Which surface of the target does this binder cover? The target is the nucleoid occlusion factor SlmA from Eubacteriales, a DNA-binding protein that helps keep cell division from cutting across the chromosome. The binder, a minibinder of 63 residues, lies against a patch built from helices and the loops beside them, where oily, aromatic, polar and charged side chains sit close together. Every structure here is modelled, and every effect on binding is a computed interface score rather than a laboratory result.

Target sequence: MQVLKDEVRLQILQVAEKLFCEKGFLETTTRGIAKEVGISVSNLYLYYENKEMLFNAVADPIFHEFVTGFQKLMTHEDQTEELNQNISFVIGKMIAVSKGKFLLIFEKSKGTRYEGFREEIIALVQKHVMEQMNDKVDDKALMSKIFAQNLIEGIIAVVKAHGSEEELQQNLQHLTNFYAKGIRQFLK

Starting binder sequence: DEAIDELLEERLAKHIKYLEAKIKEYKDNGGEYGFSDDPYLEMLEDEYEEAKEAYEEVKRRRR

Structure prediction before any mutation:
């Protein structure tokens, strides 16, 4: 591939990541990417056959990294210092590195194979919580679903709020403490 | 060069056919928002027009 240059491929990926994180998959055009890179649309097609393949090249490592970190957070290895402190700390670190990548994962992948990812994360949180519920809960499936949905929506809302990294960490801590106290009466 | 433009023409032709089929499939299944406010359909149609323009550009270069 002596005609294809690695530096151009990297520029395409960097620009595409930026635009996908800012505008999402549906709103980003190949023409817009090509223009910002400084190449023709036809030359962009030399590197990537279509916009979806370019999105997957950008998004696959982002989603993989998140899933890896999330699975560690959701393990039954309850050796952690504070159950809900770990959630806020891990998420806070991810957002400090890139708020755009967090929002890509949860809000800006419509139209792609990752479109259902938010619901998958909610289902995993629900499963984790439901396995720990005691017999005081009549409808464990409903209550665990409500908890998981509201926690995830709350985290997204905190991330979207304007503020410093310190304010973000504090708000995540407050949010996770609120939900931890609310669910505790129903846990084993 | 000629080998690259031949590959690109073939890729664009295949992509155009894919987009035509996908647009038809999406319209046959009713779409999400109706006709004028369907951002997914708009995205597909924009990509189709971009691919056609690129395809015609490559064809002109090969003459």
């Amino acid at each position: 591939m002596q005609v294809l240059k690695d530096e151009v491929r990297l520029q395409i990926l960097q620009v595409a990541e930026k635009l996908f994180c800012e505008k999402g998959f549906l709103e980003t055009t190949t023409r817009g990417i090509a223009k910002e890179v400084g190449i023709s649309v036809s030359n962009l097609y030399l590197y990537y056959e279509n916009k979806e393949m370019l999105f997957n090249a950008v998004a696959d490592p982002i989603f993989h990294e998140f899933v890896t970190g999330f699975q560690k957070l959701m393990t039954h290895e309850d050796q952690t210092e504070e159950l809900n402190q770990n959630i806020s700390f891990v998420i806070g670190k991810m957002i400090a590195v890139s708020k755009g990548k967090f929002l890509l994962i949860f809000e800006k992948s419509k139209g792609t194979r990752y479109e259902g990812f938010r619901e998958e994360i909610i289902a995993l949180v629900q499963k984790h919580v439901m396995e720990q519920m005691n017999d005081k809960v009549d409808d464990k499936a409903l209550m665990s679903k409500i908890f998981a949905q509201n926690l995830i929506e709350g985290i997204i809302a905190v991330v979207k709020a304007h503020g410093s990294e310190e304010e973000l960490q504090q708000n995540l801590q407050h949010l996770t403490n609120f939900y931890a106290k609310g669910i505790r009466q129903f846990l084993k | 060069d000629e080998a690259i433009d031949e590959l690109l023409e073939e890729r664009l032709a295949k992509h155009i056919k894919y987009l035509e089929a996908k647009i038809k499939e999406y319209k046959d299944n009713g779409g999400e928002y109706g006709f004028s406010d369907d951002p997914y359909l708009e995205m597909l149609e924009d990509e189709y027009e971009e691919a056609k323009e690129a395809y015609e550009e490559v064809k002109r270069r090969r003459r």

What does the starting binder do there? Its first helix runs along the target's Y45 and L46: the binder's L8 and L12 supply oily contact, and its R11 pairs with the target's E49. Its second helix reaches the target's L26, T30, R31 and K51, with the binder's M43, E47 and E50 doing much of the work. Each step below tries substitutions on the incumbent, the best design so far, which at first is this starting binder.

Are R11H, on the first helix, and P39F, at the start of the second, together expected to be affinity-enhancing or affinity-reducing? Expected to be reducing, so the incumbent stays. In the incumbent, R11 forms a salt bridge with the target's E49 and a hydrogen bond to the backbone of L46, while P39 only grazes L26. The model settles on no reliable placement for the new pair, so the contacts cannot say which substitution does the harm.

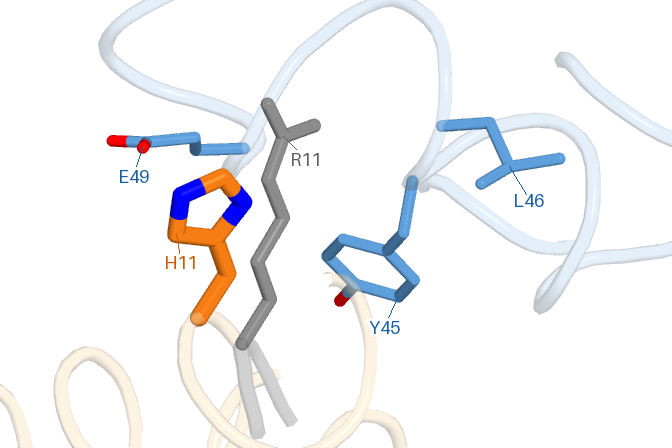
R11H on the binder, with the old side chain in gray, the new one in orange and the target's Y45, L46 and E49 in blue. Here and below, any dashes link polar atoms that lie close in one sampled model; the text counts only contacts that most of the models share.

How would one categorise I4Q, near the start of the first helix: affinity-enhancing, affinity-reducing or affinity-neutral? Affinity-enhancing, by prediction, and Q4 joins the incumbent. I4 rests on the target's L46; Q4 keeps that contact and adds one with V3. The wider contact may be part of the reason.

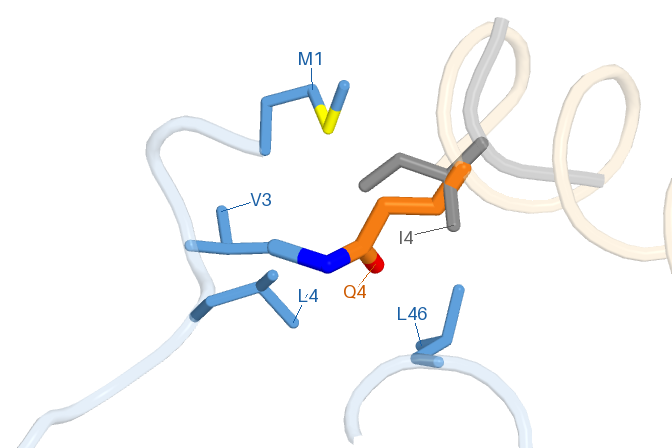
I4Q on the binder, with the target's M1, V3, L4 and L46.

What is the likely effect of R11M, on the first helix? Likely a loss in binding, and the incumbent keeps R11. That arginine hydrogen-bonds to the backbone of the target's Y45 and L46 and forms a salt bridge with E49. M11 still touches Y45 and E49, but methionine has no charge to offer the glutamate, which probably explains the loss.

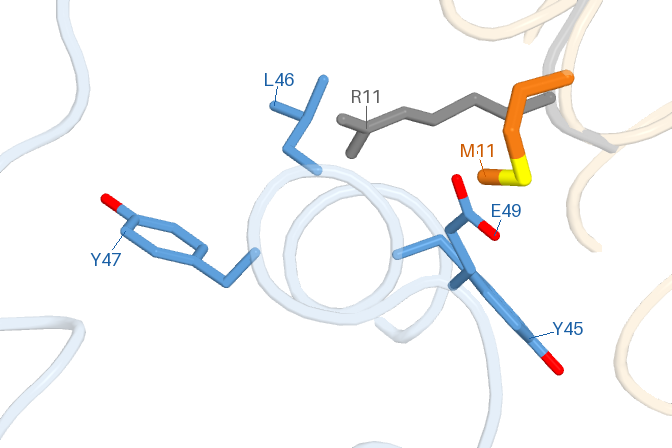
R11M on the binder, with the target's Y45, L46, Y47 and E49.

Following Q4N, on the first helix, how does the binder compare with the incumbent in its predicted binding to the target? It is expected to bind comparably, and Q4 stays. Glutamine touches the target's V3 and L46; the shorter asparagine touches Q2 and L46 instead. Both are polar and both keep L46, which may be why little changes. The binder's E50 also gains a hydrogen bond to Y45 in this model, without a clear benefit.

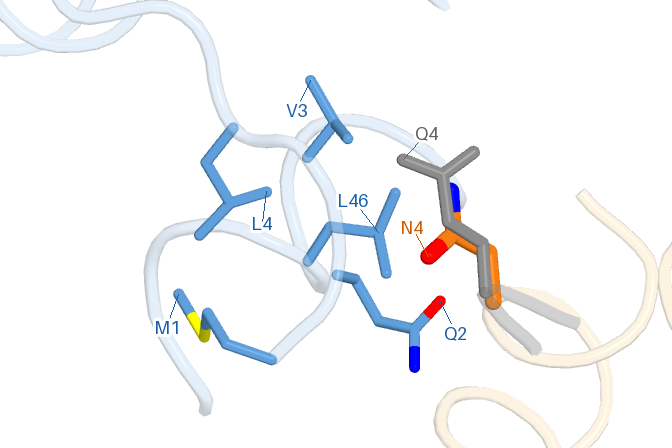
Q4N on the binder, with the target's M1, Q2, V3, L4 and L46.

Is E53D, on the second helix, expected to be affinity-enhancing or affinity-reducing? Expected to be neither, and the incumbent is unchanged. E53 makes only slight contact with the target's R31, and D53 makes no steady contact at all. The negative charge remains on a shorter side chain, and there was little contact to lose.

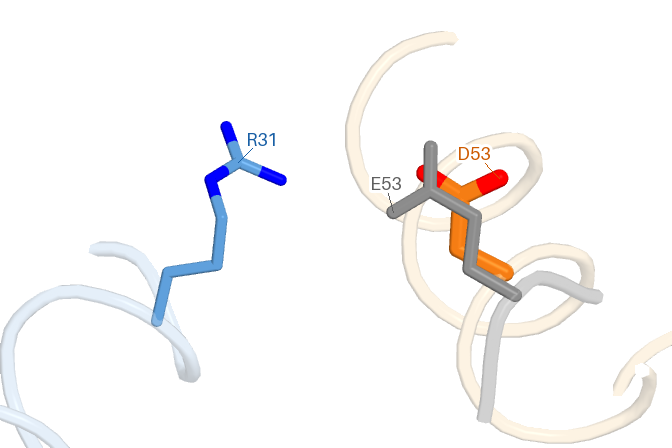
E53D on the binder, with the target's R31.

Is R11L, on the first helix, best categorised as affinity-enhancing, affinity-reducing or affinity-neutral? Affinity-reducing, and by a large predicted margin, so R11 remains. The arginine's hydrogen bonds to the backbone of Y45 and L46 and its salt bridge with the target's E49 are what is at stake. Leucine can supply neither charge nor hydrogen bonds from its side chain, a likely cause, although the model gives no dependable position for L11.

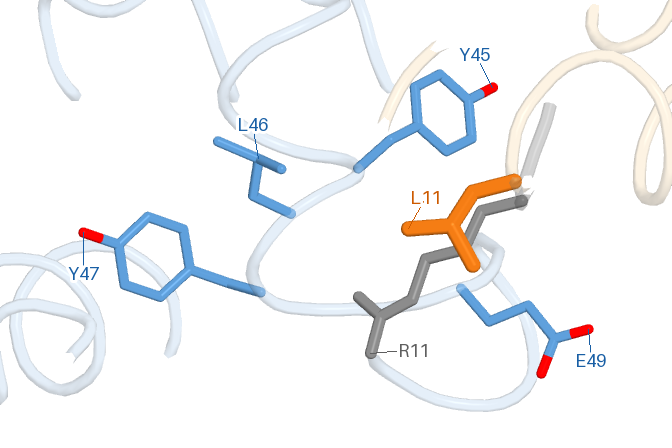
R11L on the binder, with the target's Y45, L46, Y47 and E49.

What is the likely effect of A54F, on the second helix? Likely a large loss in binding, and the incumbent keeps A54. The alanine sits against the target's S42. F54 has no trustworthy placement in the model, so its contacts are unknown; the much bulkier ring may simply not fit where a small side chain did.

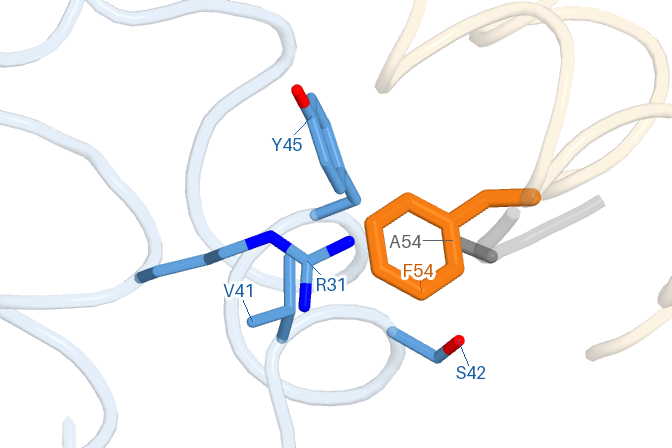
A54F on the binder, with the target's R31, V41, S42 and Y45.

Following L8Y, on the first helix, how does the binder compare with the incumbent? It is predicted to bind far worse, and L8 stays. The leucine makes oily contact with the target's Y45 and L46 and also touches S42. The model cannot place Y8 with confidence. Tyrosine is larger and carries a polar hydroxyl, so a poor fit is a reasonable guess.

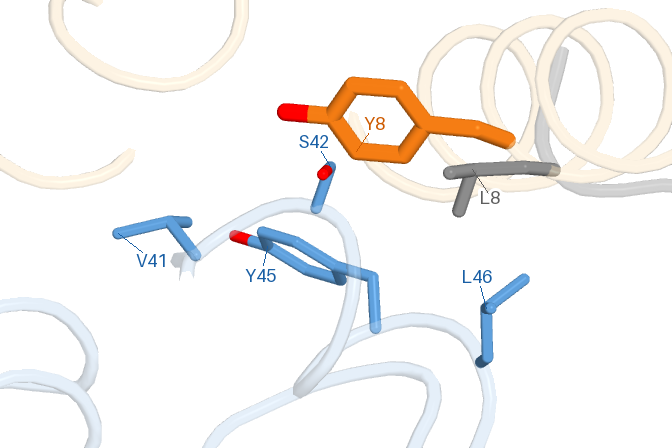
L8Y on the binder, with the target's V41, S42, Y45 and L46.

Are E50A and A54E, both on the second helix, together expected to be affinity-enhancing or affinity-reducing? Expected to be reducing, and neither is kept. E50 holds the target's R31 through a salt bridge and hydrogen-bonds to T30; A50 only touches R31. Meanwhile E54 gains contact with V41 and hydrogen bonds to S42, and the binder's E47 picks up hydrogen bonds to T30. The lost salt bridge may outweigh these gains, but the two substitutions cannot be separated here.

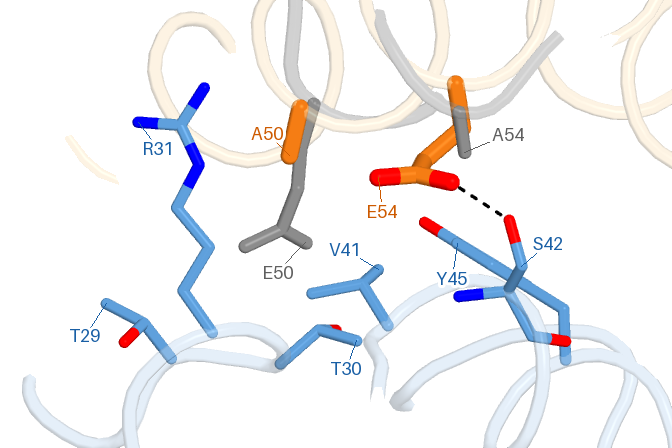
E50A and A54E on the binder, with the target's T29, T30, R31, V41, S42 and Y45.

How would one categorise K24S, on the first helix, combined with S36D, in the loop between the helices: affinity-enhancing, affinity-reducing or affinity-neutral? Affinity-neutral, by prediction, and the incumbent stands. Neither position has a steady contact with the target before or after, which fits the lack of effect.

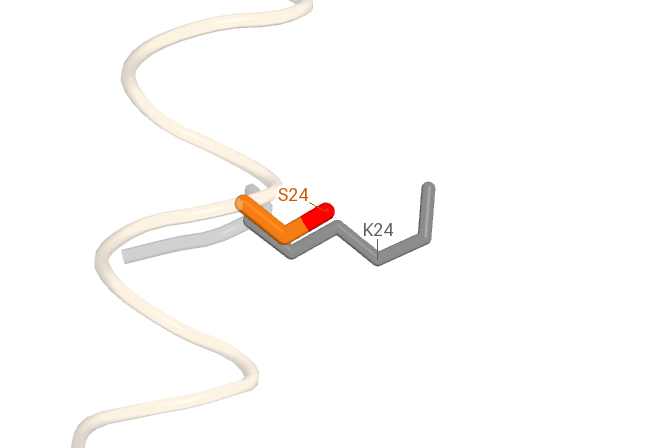
K24S on the binder, with no target residue close enough to be drawn.

What is the likely effect of L12Y, on the first helix? Likely a large loss in binding, so L12 stays. The leucine lies against the target's Y45, oily side chain to aromatic ring. No reliable placement emerges for Y12; its extra size and polar hydroxyl may be hard to accommodate.

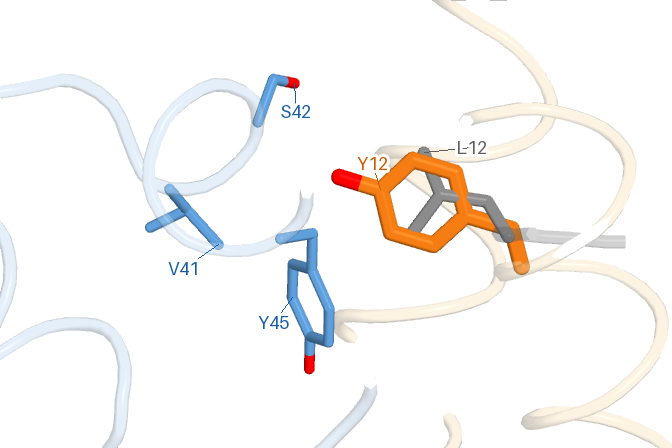
L12Y on the binder, with the target's V41, S42 and Y45.

Following A51L, on the second helix, how does the binder compare with the incumbent? It is expected to bind worse, and A51 is retained. The alanine only skims the target's Y45, whereas L51 rests firmly on it, and Q4 gains contact with M1. Against that, R11 loses its hydrogen bond to the backbone of Y45, which may account for some of the cost.

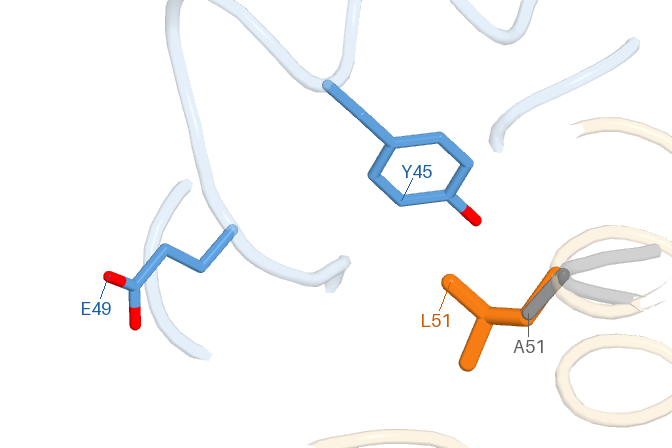
A51L on the binder, with the target's Y45 and E49.

Is A54S, on the second helix, expected to be affinity-enhancing or affinity-reducing? Expected to be neither, and the incumbent keeps its alanine. A54 touches the target's S42, while S54 touches Y45. Serine is nearly as small as alanine, which probably explains why it is tolerated.

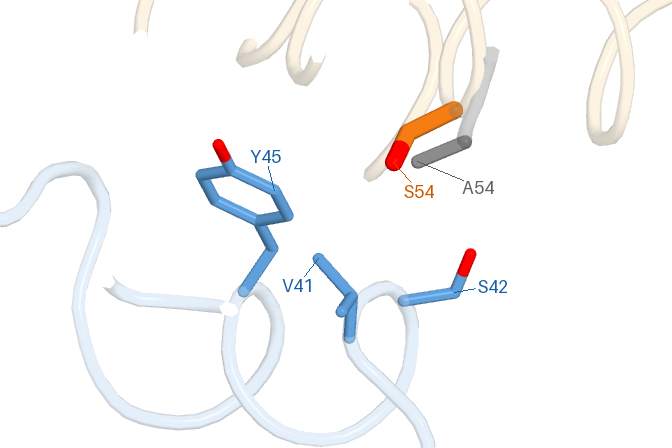
A54S on the binder, with the target's V41, S42 and Y45.

Is Y18L, on the first helix, best categorised as affinity-enhancing, affinity-reducing or affinity-neutral? Affinity-enhancing, by prediction, and L18 becomes part of the incumbent. Y18 has only a faint contact with the target's E52, and L18 has no steady contact. The interface contacts therefore do not explain the gain.

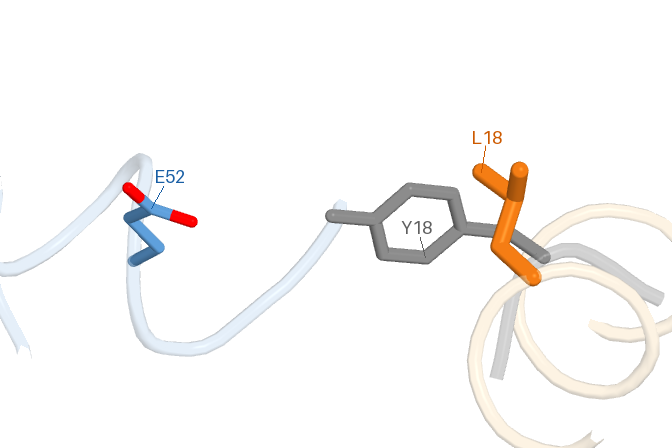
Y18L on the binder, with the target's E52.

What is the likely effect of A51Y, on the second helix? Likely a gain in binding, and Y51 is carried forward. The alanine skims the target's Y45; the tyrosine lies against it, pairing two aromatic side chains, which may help. Elsewhere the binder's D46 reaches T29, A54 reaches V41, and E57 hydrogen-bonds to the backbone of S42. In exchange, H15 loses Y45 and N50, and K22 loses a salt bridge with E52.

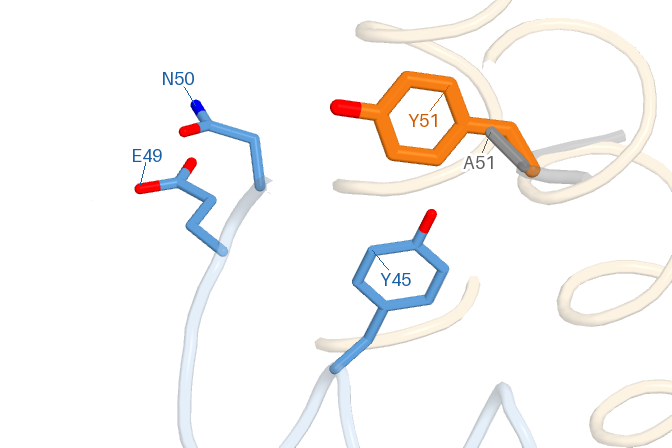
A51Y on the binder, with the target's Y45, E49 and N50.

Following Y40R and E50A, both on the second helix, how does the binder compare with the incumbent? It is predicted to bind better, and both substitutions are carried forward. Y40 barely reaches the target's L26; R40 rests on it and forms a salt bridge with E115. E50 gives up its hydrogen bonds to T30 and to the backbone of T30 and R31, leaving A50 touching R31. The binder's E47 now hydrogen-bonds to T30 and touches K51, while M43 loses F25. The new salt bridge is a plausible source of the gain, but the pair was not tested apart.

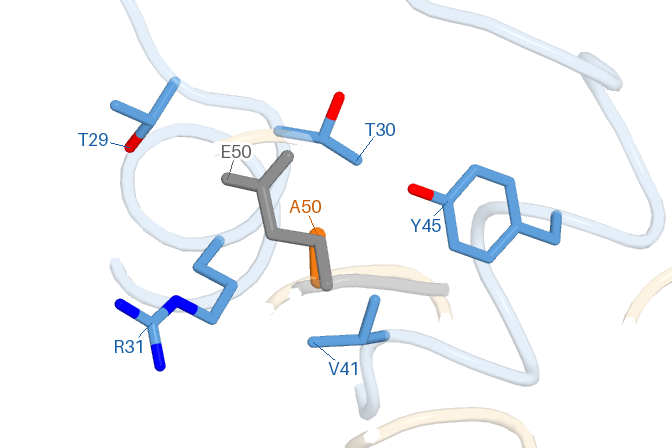
E50A on the binder, with the target's T29, T30, R31, V41 and Y45.

Is E32G, in the loop between the helices, expected to be affinity-enhancing or affinity-reducing? Expected to be neither, and the incumbent keeps E32. Neither residue has a steady contact with the target, which suits a neutral result. A hydrogen bond from the binder's D1 to the backbone of M1 disappears, with no clear cost.

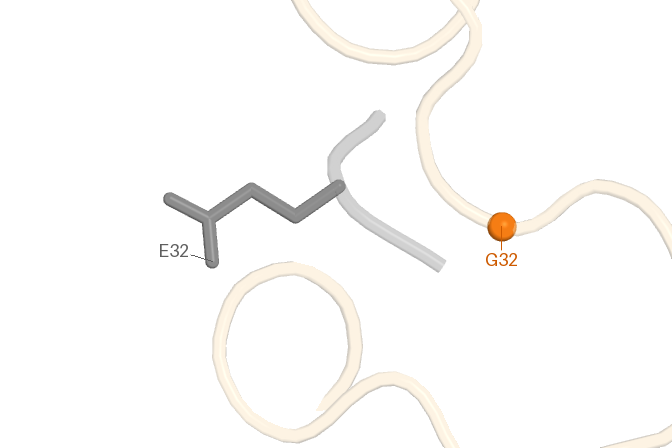
E32G, with the old binder laid onto the new pose and no target residue close enough to be drawn.

Which design is the overall best? It is the incumbent carrying I4Q, Y18L, Y40R, E50A and A51Y, and it is predicted to bind far better than the starting binder.

Final binder sequence: DEAQDELLEERLAKHIKLLEAKIKEYKDNGGEYGFSDDPRLEMLEDEYEAYKEAYEEVKRRRR

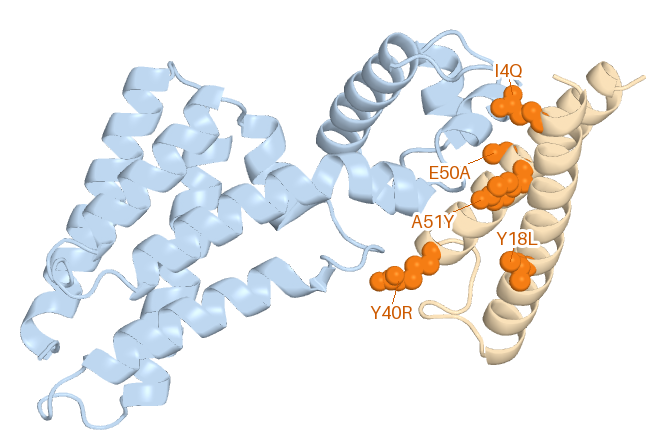
The whole final complex, with the target in pale blue, the binder in pale orange and the side chains that differ from the start as orange spheres.

What does this target want from a binder? Around its Y45 and L46, the predictions favor leucine at binder positions 8 and 12; tyrosine costs a great deal at either. Position 11 favors arginine, facing the target's E49: methionine and leucine both lose, and histidine also loses, though only alongside P39F. Position 4 favors a polar side chain, with glutamine and asparagine about equal.

On the second helix, position 51 favors tyrosine against Y45. Leucine there fared worse, though in an earlier background, so touching Y45 is not enough by itself. Position 54 favors something small: alanine and serine are equivalent, phenylalanine is very costly, and glutamate failed only in company with E50A. Arginine at position 40 looks promising opposite E115, but its credit is shared with E50A, a substitution that sits in one losing pair and one winning pair. Leucine at position 18 is favored for reasons the contacts do not show.

In the final model, M43 also covers L26 and K51, E47 bonds to T30, E53 pairs with R31, and E57 bonds to S42. Of these, only E53 was varied, and aspartate did about as well there before the later changes. What the predictions advise against is bulk at position 54, tyrosine in place of the first helix's two key leucines, and the loss of positive charge opposite E49.